A binder for this site has to serve two kinds of chemistry at once: helices that expose nonpolar side chains, and loops and charged groups that are costly to strip of water. The target is a cytoplasmic protein from Moraxella, or possibly one domain of it, and the binder is a 67-residue minibinder. Every structure and outcome here is a computer prediction, with nothing measured in a lab.

Target sequence: MKSYPIFELKALHGLCTNHRNLLKKYQQCACFHCLTYFDYSDIQKEDWIDNNDTALCPYCGIDAVLPNDFNNLIEENLLKTMQKYFFS

Starting binder: MKITPQELAEEFVDILLAQGYSSAEEAFERNAEWMRRQFEERLGEPGKESGKAVEWLAARRLRELLQ

Folding the sequences together gives this model.
């Protein structure tokens, strides 16, 4: 039922690269490739690319990690919509 | 004078709504570059990264308020 306009999806997509400080600040992460929510501490040293500034998802290995806070800023339906738009 | 990305997004959305936009897409797309530049200037650190966060939060709030 709920839909998201493309301009919002594209703005959110900008947060999946060069985001290490945001991920550290919010501590919570979400991957829009495998739909896994996880902690910043799950990201291992070898999972960082782009001069250690972009995280790869520690569960699927794709550079689709978004910052998410404890209040679940990125709801499940939005995360699924991101997956469909960018990966299908 | 540390403002959060959420607070800054709310401030700029209020400015856009005062201009009379009725379309969230129009409001966002006409102002996205300007907002990003202002966000980076206002936040100071980490400028580009936090500016992207504010931009997305502004997009979400515009969608929520203008439906």
């Amino acid at each position: 039922m709920k839909s998201y306009p493309i301009f919002e999806l594209k703005a959110l997509h900008g947060l999946c690269t060069n985001h290490r400080n945001l991920l550290k600040k919010y501590q919570q992460c979400a991957c829009f490739h495998c739909l896994t929510y996880f902690d910043y501490s799950d990201i291992q040293k070898e999972d960082w690319i782009d001069n250690n500034d972009t995280a790869l998802c520690p569960y699927c290995g794709i550079d689709a990690v978004l910052p998410n806070d404890f209040n679940n800023l990125i709801e499940e339906n939005l995360l699924k919509t991101m997956q469909k738009y960018f990966f299908s | 004078m540390k403002i959060t990305p959420q607070e800054l997004a709310e401030e700029f959305v209020d400015i856009l709504l005062a201009q009379g936009y009725s379309s969230a897409e129009e409001a966002f797309e006409r102002n996205a570059e300007w907002m990003r530049r202002q966000f980076e200037e206002r936040l100071g650190e980490p400028g580009k990264e936090s500016g992207k966060a504010v931009e997305w939060l502004a997009a979400r709030r515009l969608r929520e308020l203008l439906q």

At the start, Ala24, Glu25 and Phe28 in the binder's second helix gather around target Phe7. The third helix supplies the other contacts, from Glu49 to Arg63. Each step is made from, and compared with, the parent sequence, meaning the best design so far.

## Step 1: Glu45Pro and Ser50Tyr

Together, Glu45Pro and Ser50Tyr come out ahead in the prediction. Binder position 45 lies in a loop and has no lasting target contact with either side chain. In the third helix, Ser50 also has none, but tyrosine reaches target Asn21, Leu22 and Lys25. That added packing is a plausible source of the gain, though the proline may contribute too. Both changes enter the parent sequence.

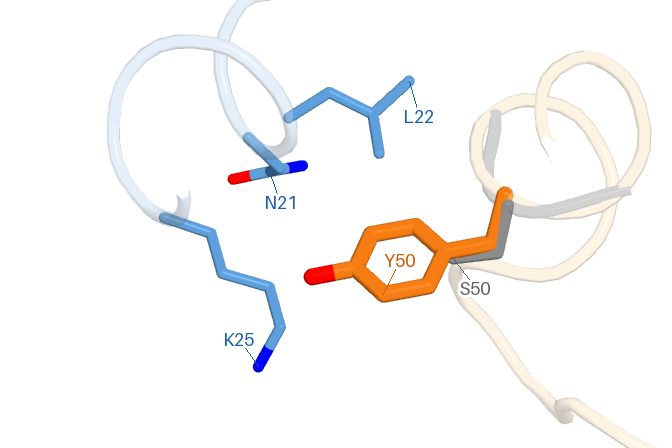
Ser50Tyr, with the old side chain in gray, the new one in orange, and target Asn21, Leu22 and Lys25 in blue. Throughout, dashed lines are the polar contacts of just the one model drawn; a bond that most other predictions lack is treated as absent in the text.

## Step 2: Trp56Phe

Trp56Phe is computed to be favorable and is carried forward. From the middle of the third helix, tryptophan lies against target Ala11, Leu12, Leu15 and Phe70. Phenylalanine trades Phe70 for Glu8 and Leu73, while binder Arg60 gains a salt bridge to target Glu8. The smaller ring may settle more easily into this largely nonpolar patch.

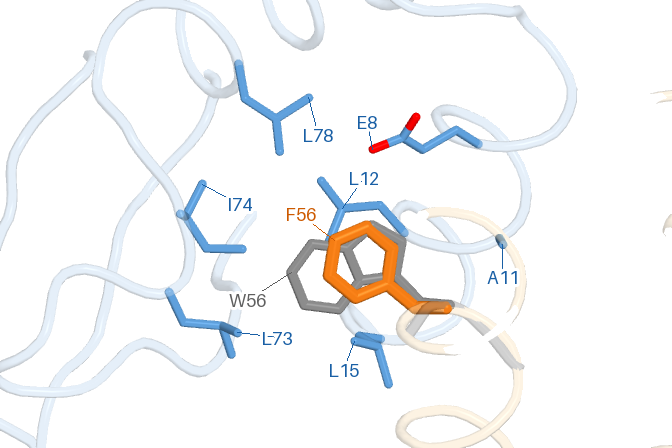
Trp56Phe among target Glu8, Ala11, Leu12, Leu15 and Leu73.

## Step 3: Glu55Asp

Glu55Asp leaves the prediction about level, so the parent sequence stays. Either acid at this third-helix position only grazes target Ala11. The salt bridge from binder Arg60 to target Glu8 disappears, which suggests it is dispensable.

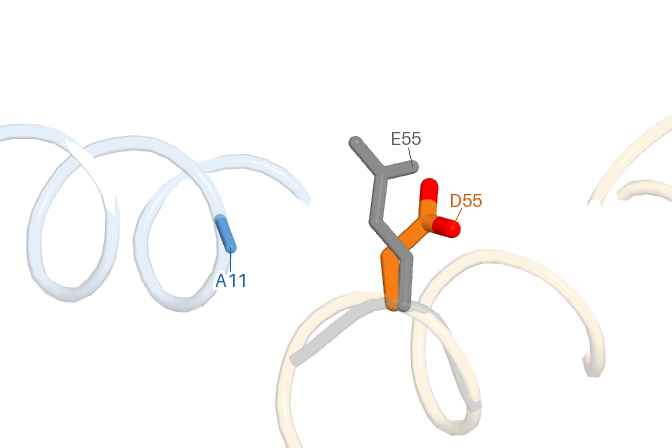
Glu55Asp beside target Ala11.

## Step 4: Glu55Ile and Arg63Tyr

The pair Glu55Ile and Arg63Tyr is computed to be roughly neutral and is not kept. Binder position 55 still just brushes target Ala11. Late in the third helix, Arg63 rests against target Tyr4 and Pro5 and pairs its charge with Glu8, whereas tyrosine retains only Pro5. Either the lost contacts count for little or the two changes offset each other.

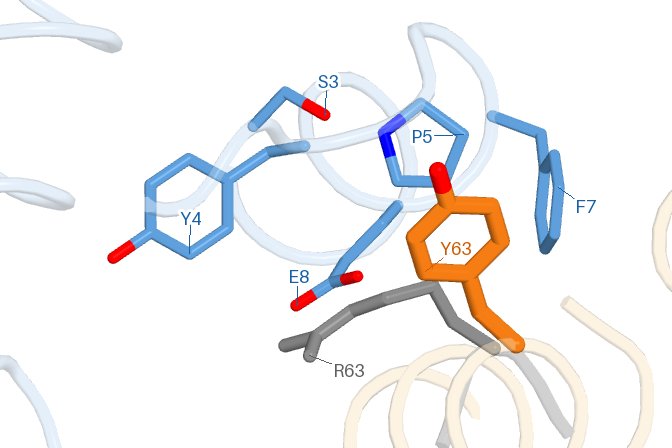
Arg63Tyr with target Ser3, Tyr4, Pro5, Phe7 and Glu8.

## Step 5: Leu66Met

With Leu66Met, predicted affinity is essentially unchanged, and leucine stays. Neither side chain engages the target steadily from the binder's tail, which fits the even result.

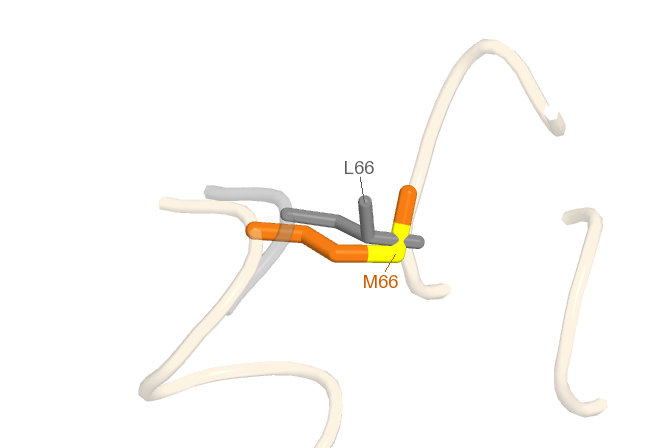
Leu66Met, with no target residue near enough to draw.

## Step 6: Glu49Lys

Glu49Lys is expected to reduce affinity. Early in the binder's third helix, Glu49 nestles against target Asn18, His19, Asn21 and Leu22. It hydrogen-bonds to the backbone of Arg20, Asn21 and Leu22 and to the Asn21 side chain. Lysine merely touches Asn21.

A carboxylate can accept hydrogen bonds from the free backbone NH groups at the start of a helix, and lysine cannot. That loss apparently outweighs any relief of repulsion from nearby target Asp53.

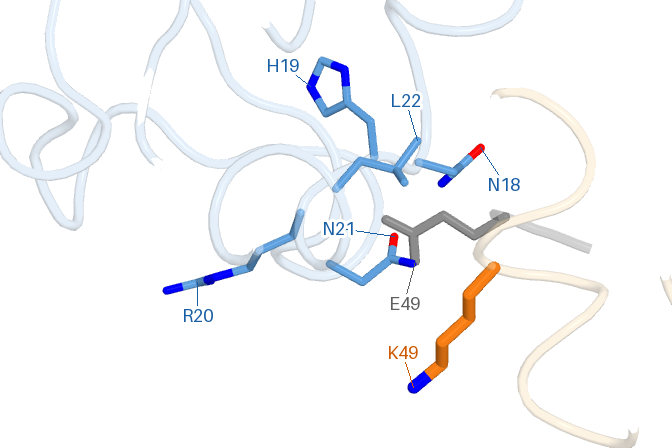
Glu49Lys next to target Asn18, His19, Arg20, Asn21 and Leu22.

## Step 7: Gln67Phe

Gln67Phe, at the binder's last residue, comes out behind in the prediction. Neither side chain holds a contact with the target. Binder Arg60 loses its salt bridge to target Glu8 but gains packing with Leu73, and binder Arg63 gains packing with Glu8. Since the same bridge vanishes harmlessly in step 3, the contacts leave this result unexplained.

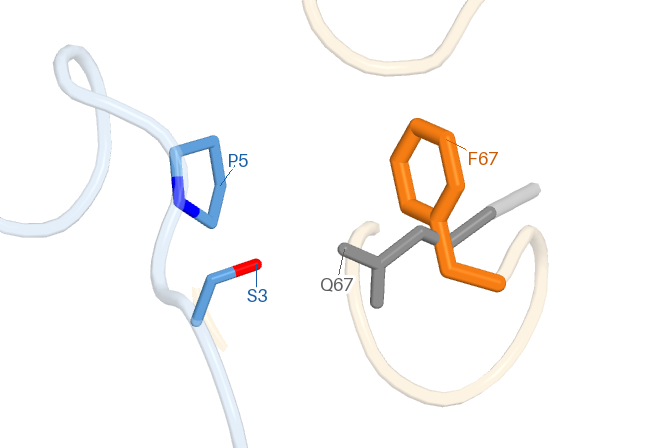
Gln67Phe with target Ser3 and Pro5.

## Step 8: Ala53Arg

Ala53Arg is computed to be strongly unfavorable. This third-helix alanine sits against target Leu22. Arginine keeps that contact, adds packing and a hydrogen bond with target Tyr26, and forms a salt bridge with Asp69. The new contacts do not explain the loss, but fitting a long, charged side chain into a tight space may cost more than they return.

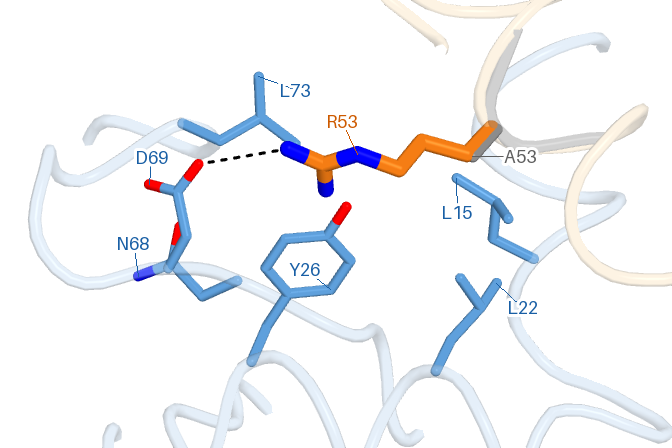
Ala53Arg among target Leu15, Leu22, Tyr26, Asp69 and Leu73.

## Step 9: Glu49Asp and Ala59Val

Combining Glu49Asp with Ala59Val puts the design far behind in the prediction. Aspartate keeps the charge but has less reach, and the hydrogen bonds to the target's Arg20 backbone and Asn21 side chain are lost. Further along the third helix, valine touches target Phe7 and Glu8 as alanine does, yet binder Ala24 and Phe28 come away from Phe7 and the Arg60 salt bridge breaks. Either change, or both, could be responsible.

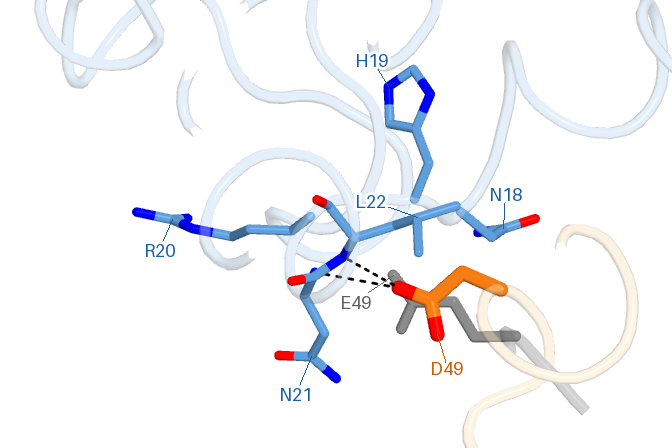
Glu49Asp alongside the target stretch from Asn18 to Leu22.

## Step 10: Tyr50Asp

A large drop in affinity is expected from Tyr50Asp. The binder gives up the ring's packing against target Asn21, Leu22 and Lys25 for a salt bridge to Lys25. A surface charge pair must compete with water, and here it seems a poor substitute for broad contact.

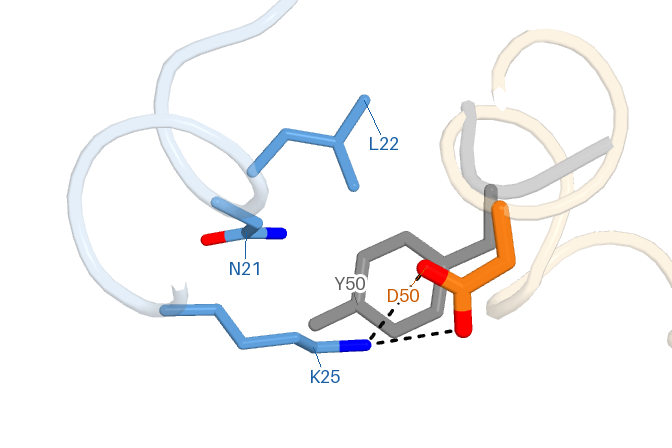
Tyr50Asp facing target Asn21, Leu22 and Lys25.

## Step 11: Ala24Gln

Ala24Gln, in the second helix, comes out far behind in the prediction. Glutamine still meets target Phe7, but the surrounding contacts shift: binder Glu25 leaves that ring, Leu62 joins it, and Arg60 loses its salt bridge. Binder Glu55 and Arg63 gain packing with target Ala11 and Glu8, respectively. The longer side chain may force the helices into a poorer fit around Phe7.

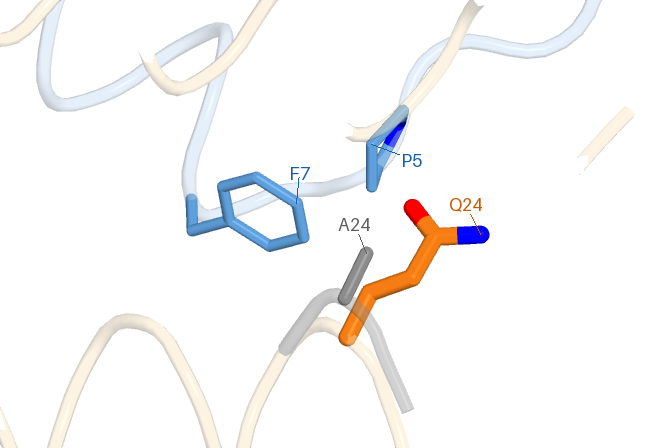
Ala24Gln near target Pro5 and Phe7.

## Step 12: Glu49Asn

Glu49Asn is expected to reduce affinity sharply. Asparagine touches target Leu22 and bonds to the Asn18 backbone, but reproduces none of glutamate's hydrogen bonds. Binder Lys52 also loses its bond to the backbone of target Thr17. A short, neutral amide probably lacks both the reach and the charge that suit this spot.

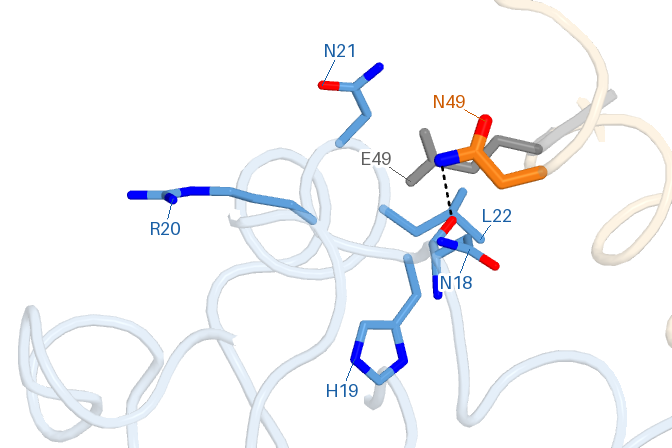
Glu49Asn with target residues Asn18 through Leu22.

## Step 13: Phe39Ala

Phe39Ala is expected to enhance affinity, and it joins the parent sequence. This second-helix position has no persistent target contact before or after, so the contacts offer no explanation. Removing the ring might adjust how the binder's own helices sit together, but that is conjecture.

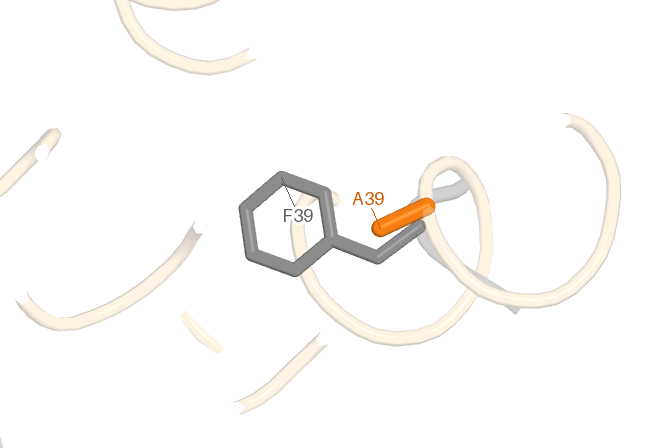
Phe39Ala, with no target residue within drawing range.

## Step 14: Phe28Tyr

Phe28Tyr comes out about even in the prediction and is not adopted. Either ring reaches from the second helix to target Phe7, so the added hydroxyl seems tolerated. Binder Ala59 loses contact with target Glu8 at no evident cost.

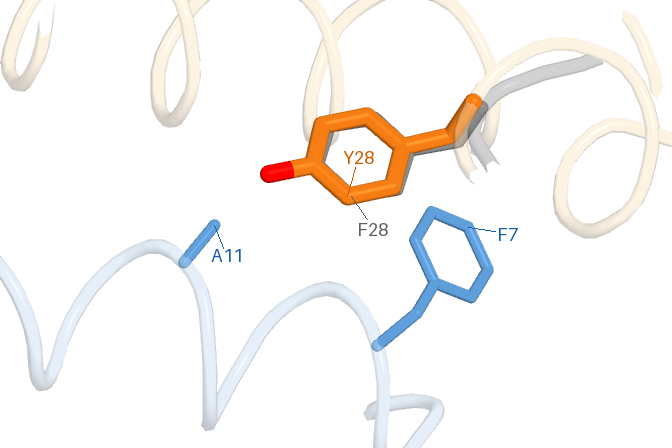
Phe28Tyr beside target Phe7 and Ala11.

## Step 15: Phe56Ile

Phe56Ile is computed to be highly unfavorable. Isoleucine retains target Ala11, Leu12 and Leu15 but misses Glu8. Despite some new packing elsewhere, binder Glu49 loses its bond to the target's Arg20 backbone, and binder Tyr50 and Ala59 slip off Asn21 and Glu8, respectively. Nonpolar character alone appears insufficient, as a branched side chain may not fill the patch the way a flat ring does.

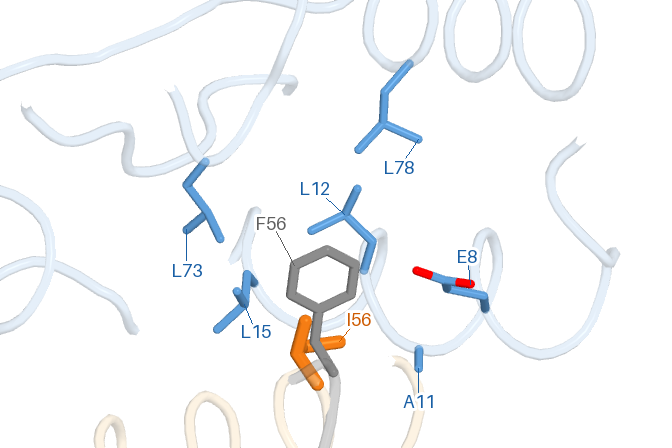
Phe56Ile surrounded by target Glu8, Ala11, Leu12, Leu15, Leu73 and Leu78.

## Step 16: Ala59Ile

The prediction places Ala59Ile far behind the parent sequence. Both side chains contact target Phe7 and Glu8, but with isoleucine, binder Ala24 loses Phe7. The same loss accompanies valine in step 9, suggesting that bulk at position 59 crowds the ring away from the second helix.

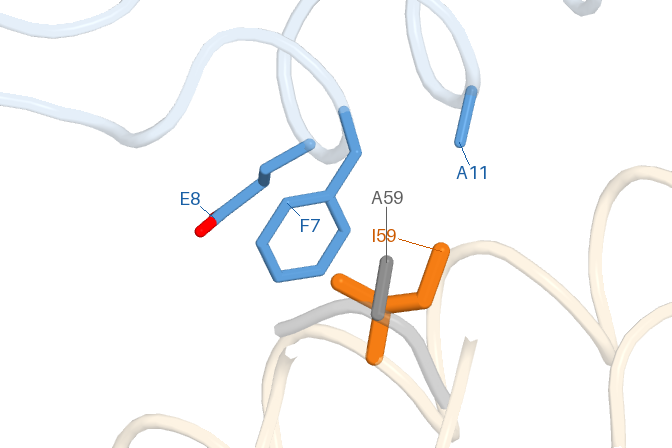
Ala59Ile next to target Phe7, Glu8 and Ala11.

## Step 17: Ala24Arg and Tyr50Phe

Made together, Ala24Arg and Tyr50Phe are computed to be unfavorable. Arginine only skims target Phe7, where alanine fits against it, while phenylalanine preserves tyrosine's contacts with target Asn21, Leu22 and Lys25. Position 24 is the likelier cause, although this step cannot separate the two.

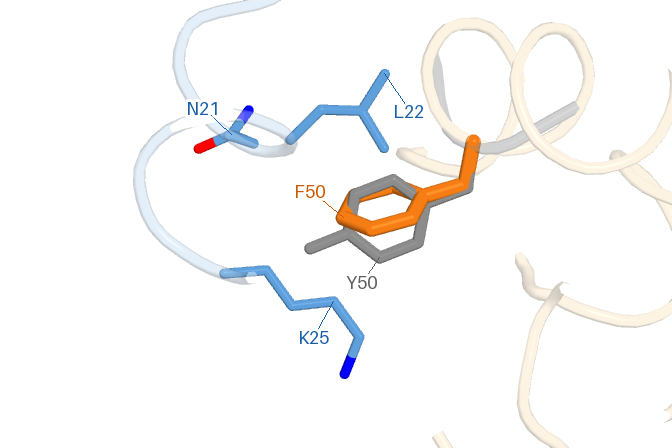
Tyr50Phe with target Asn21, Leu22 and Lys25.

## Step 18: Glu49Ile and Leu57Ile

Glu49Ile with Leu57Ile is expected to reduce affinity. Binder Ile49 leans on target Leu15, His19 and Leu22, but its side chain cannot form hydrogen bonds. Binder Lys52 also loses its bonds to the backbone of target Gly14 and Thr17. In the same binder helix, position 57 gives up only a faint contact with target Leu73. The missing hydrogen bonds probably matter most, though neither change is tested alone.

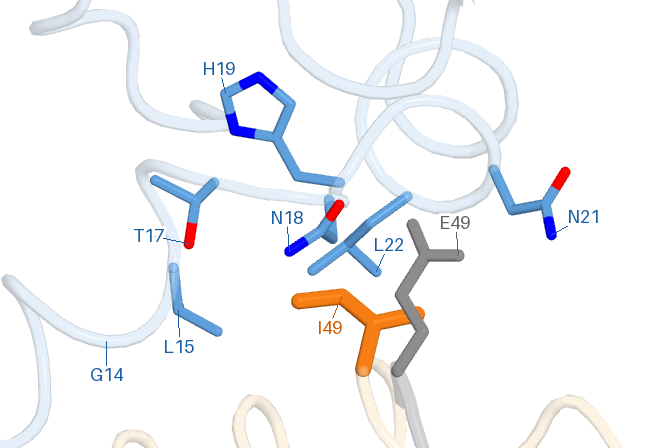
Glu49Ile among target Gly14, Leu15, Thr17, His19, Asn21 and Leu22.

## The resulting design

The best design is the one from step 13, which carries Phe39Ala, Glu45Pro, Ser50Tyr and Trp56Phe. It comes out far ahead of the start in the prediction, and its interface is modelled with confidence.

Final binder: MKITPQELAEEFVDILLAQGYSSAEEAFERNAEWMRRQAEERLGPPGKEYGKAVEFLAARRLRELLQ

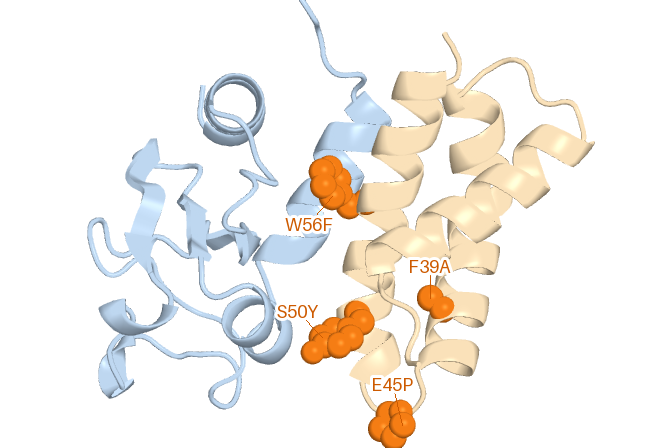
The whole final complex, with the target in pale blue, the binder in pale orange, and side chains that differ from the start as orange spheres.

## What this target wants

The predictions favor glutamate at binder position 49, where its length and charge appear to suit the backbone of target Arg20, Asn21 and Leu22. Every design that replaces it falls behind. Binder Lys52 and Arg60 add backbone hydrogen bonds, though neither is tested directly.

They also favor rings at two places on the binder's third helix. Tyrosine at 50 covers target Asn21, Leu22 and Lys25. At 56, against target Ala11, Leu12 and Leu15, phenylalanine does better than tryptophan and far better than isoleucine. On the second helix, phenylalanine or tyrosine at 28 serves about equally against target Phe7.

Around these residues, the predictions favor alanine: at binder positions 24 and 59 beside target Phe7, and at 53 beside target Leu22. Away from the interface, alanine at 39 also helps, for reasons the contacts do not show. The changes to avoid are enlarging the interface alanines, giving up Glu49's hydrogen bonds, and trading a close fit for a new salt bridge.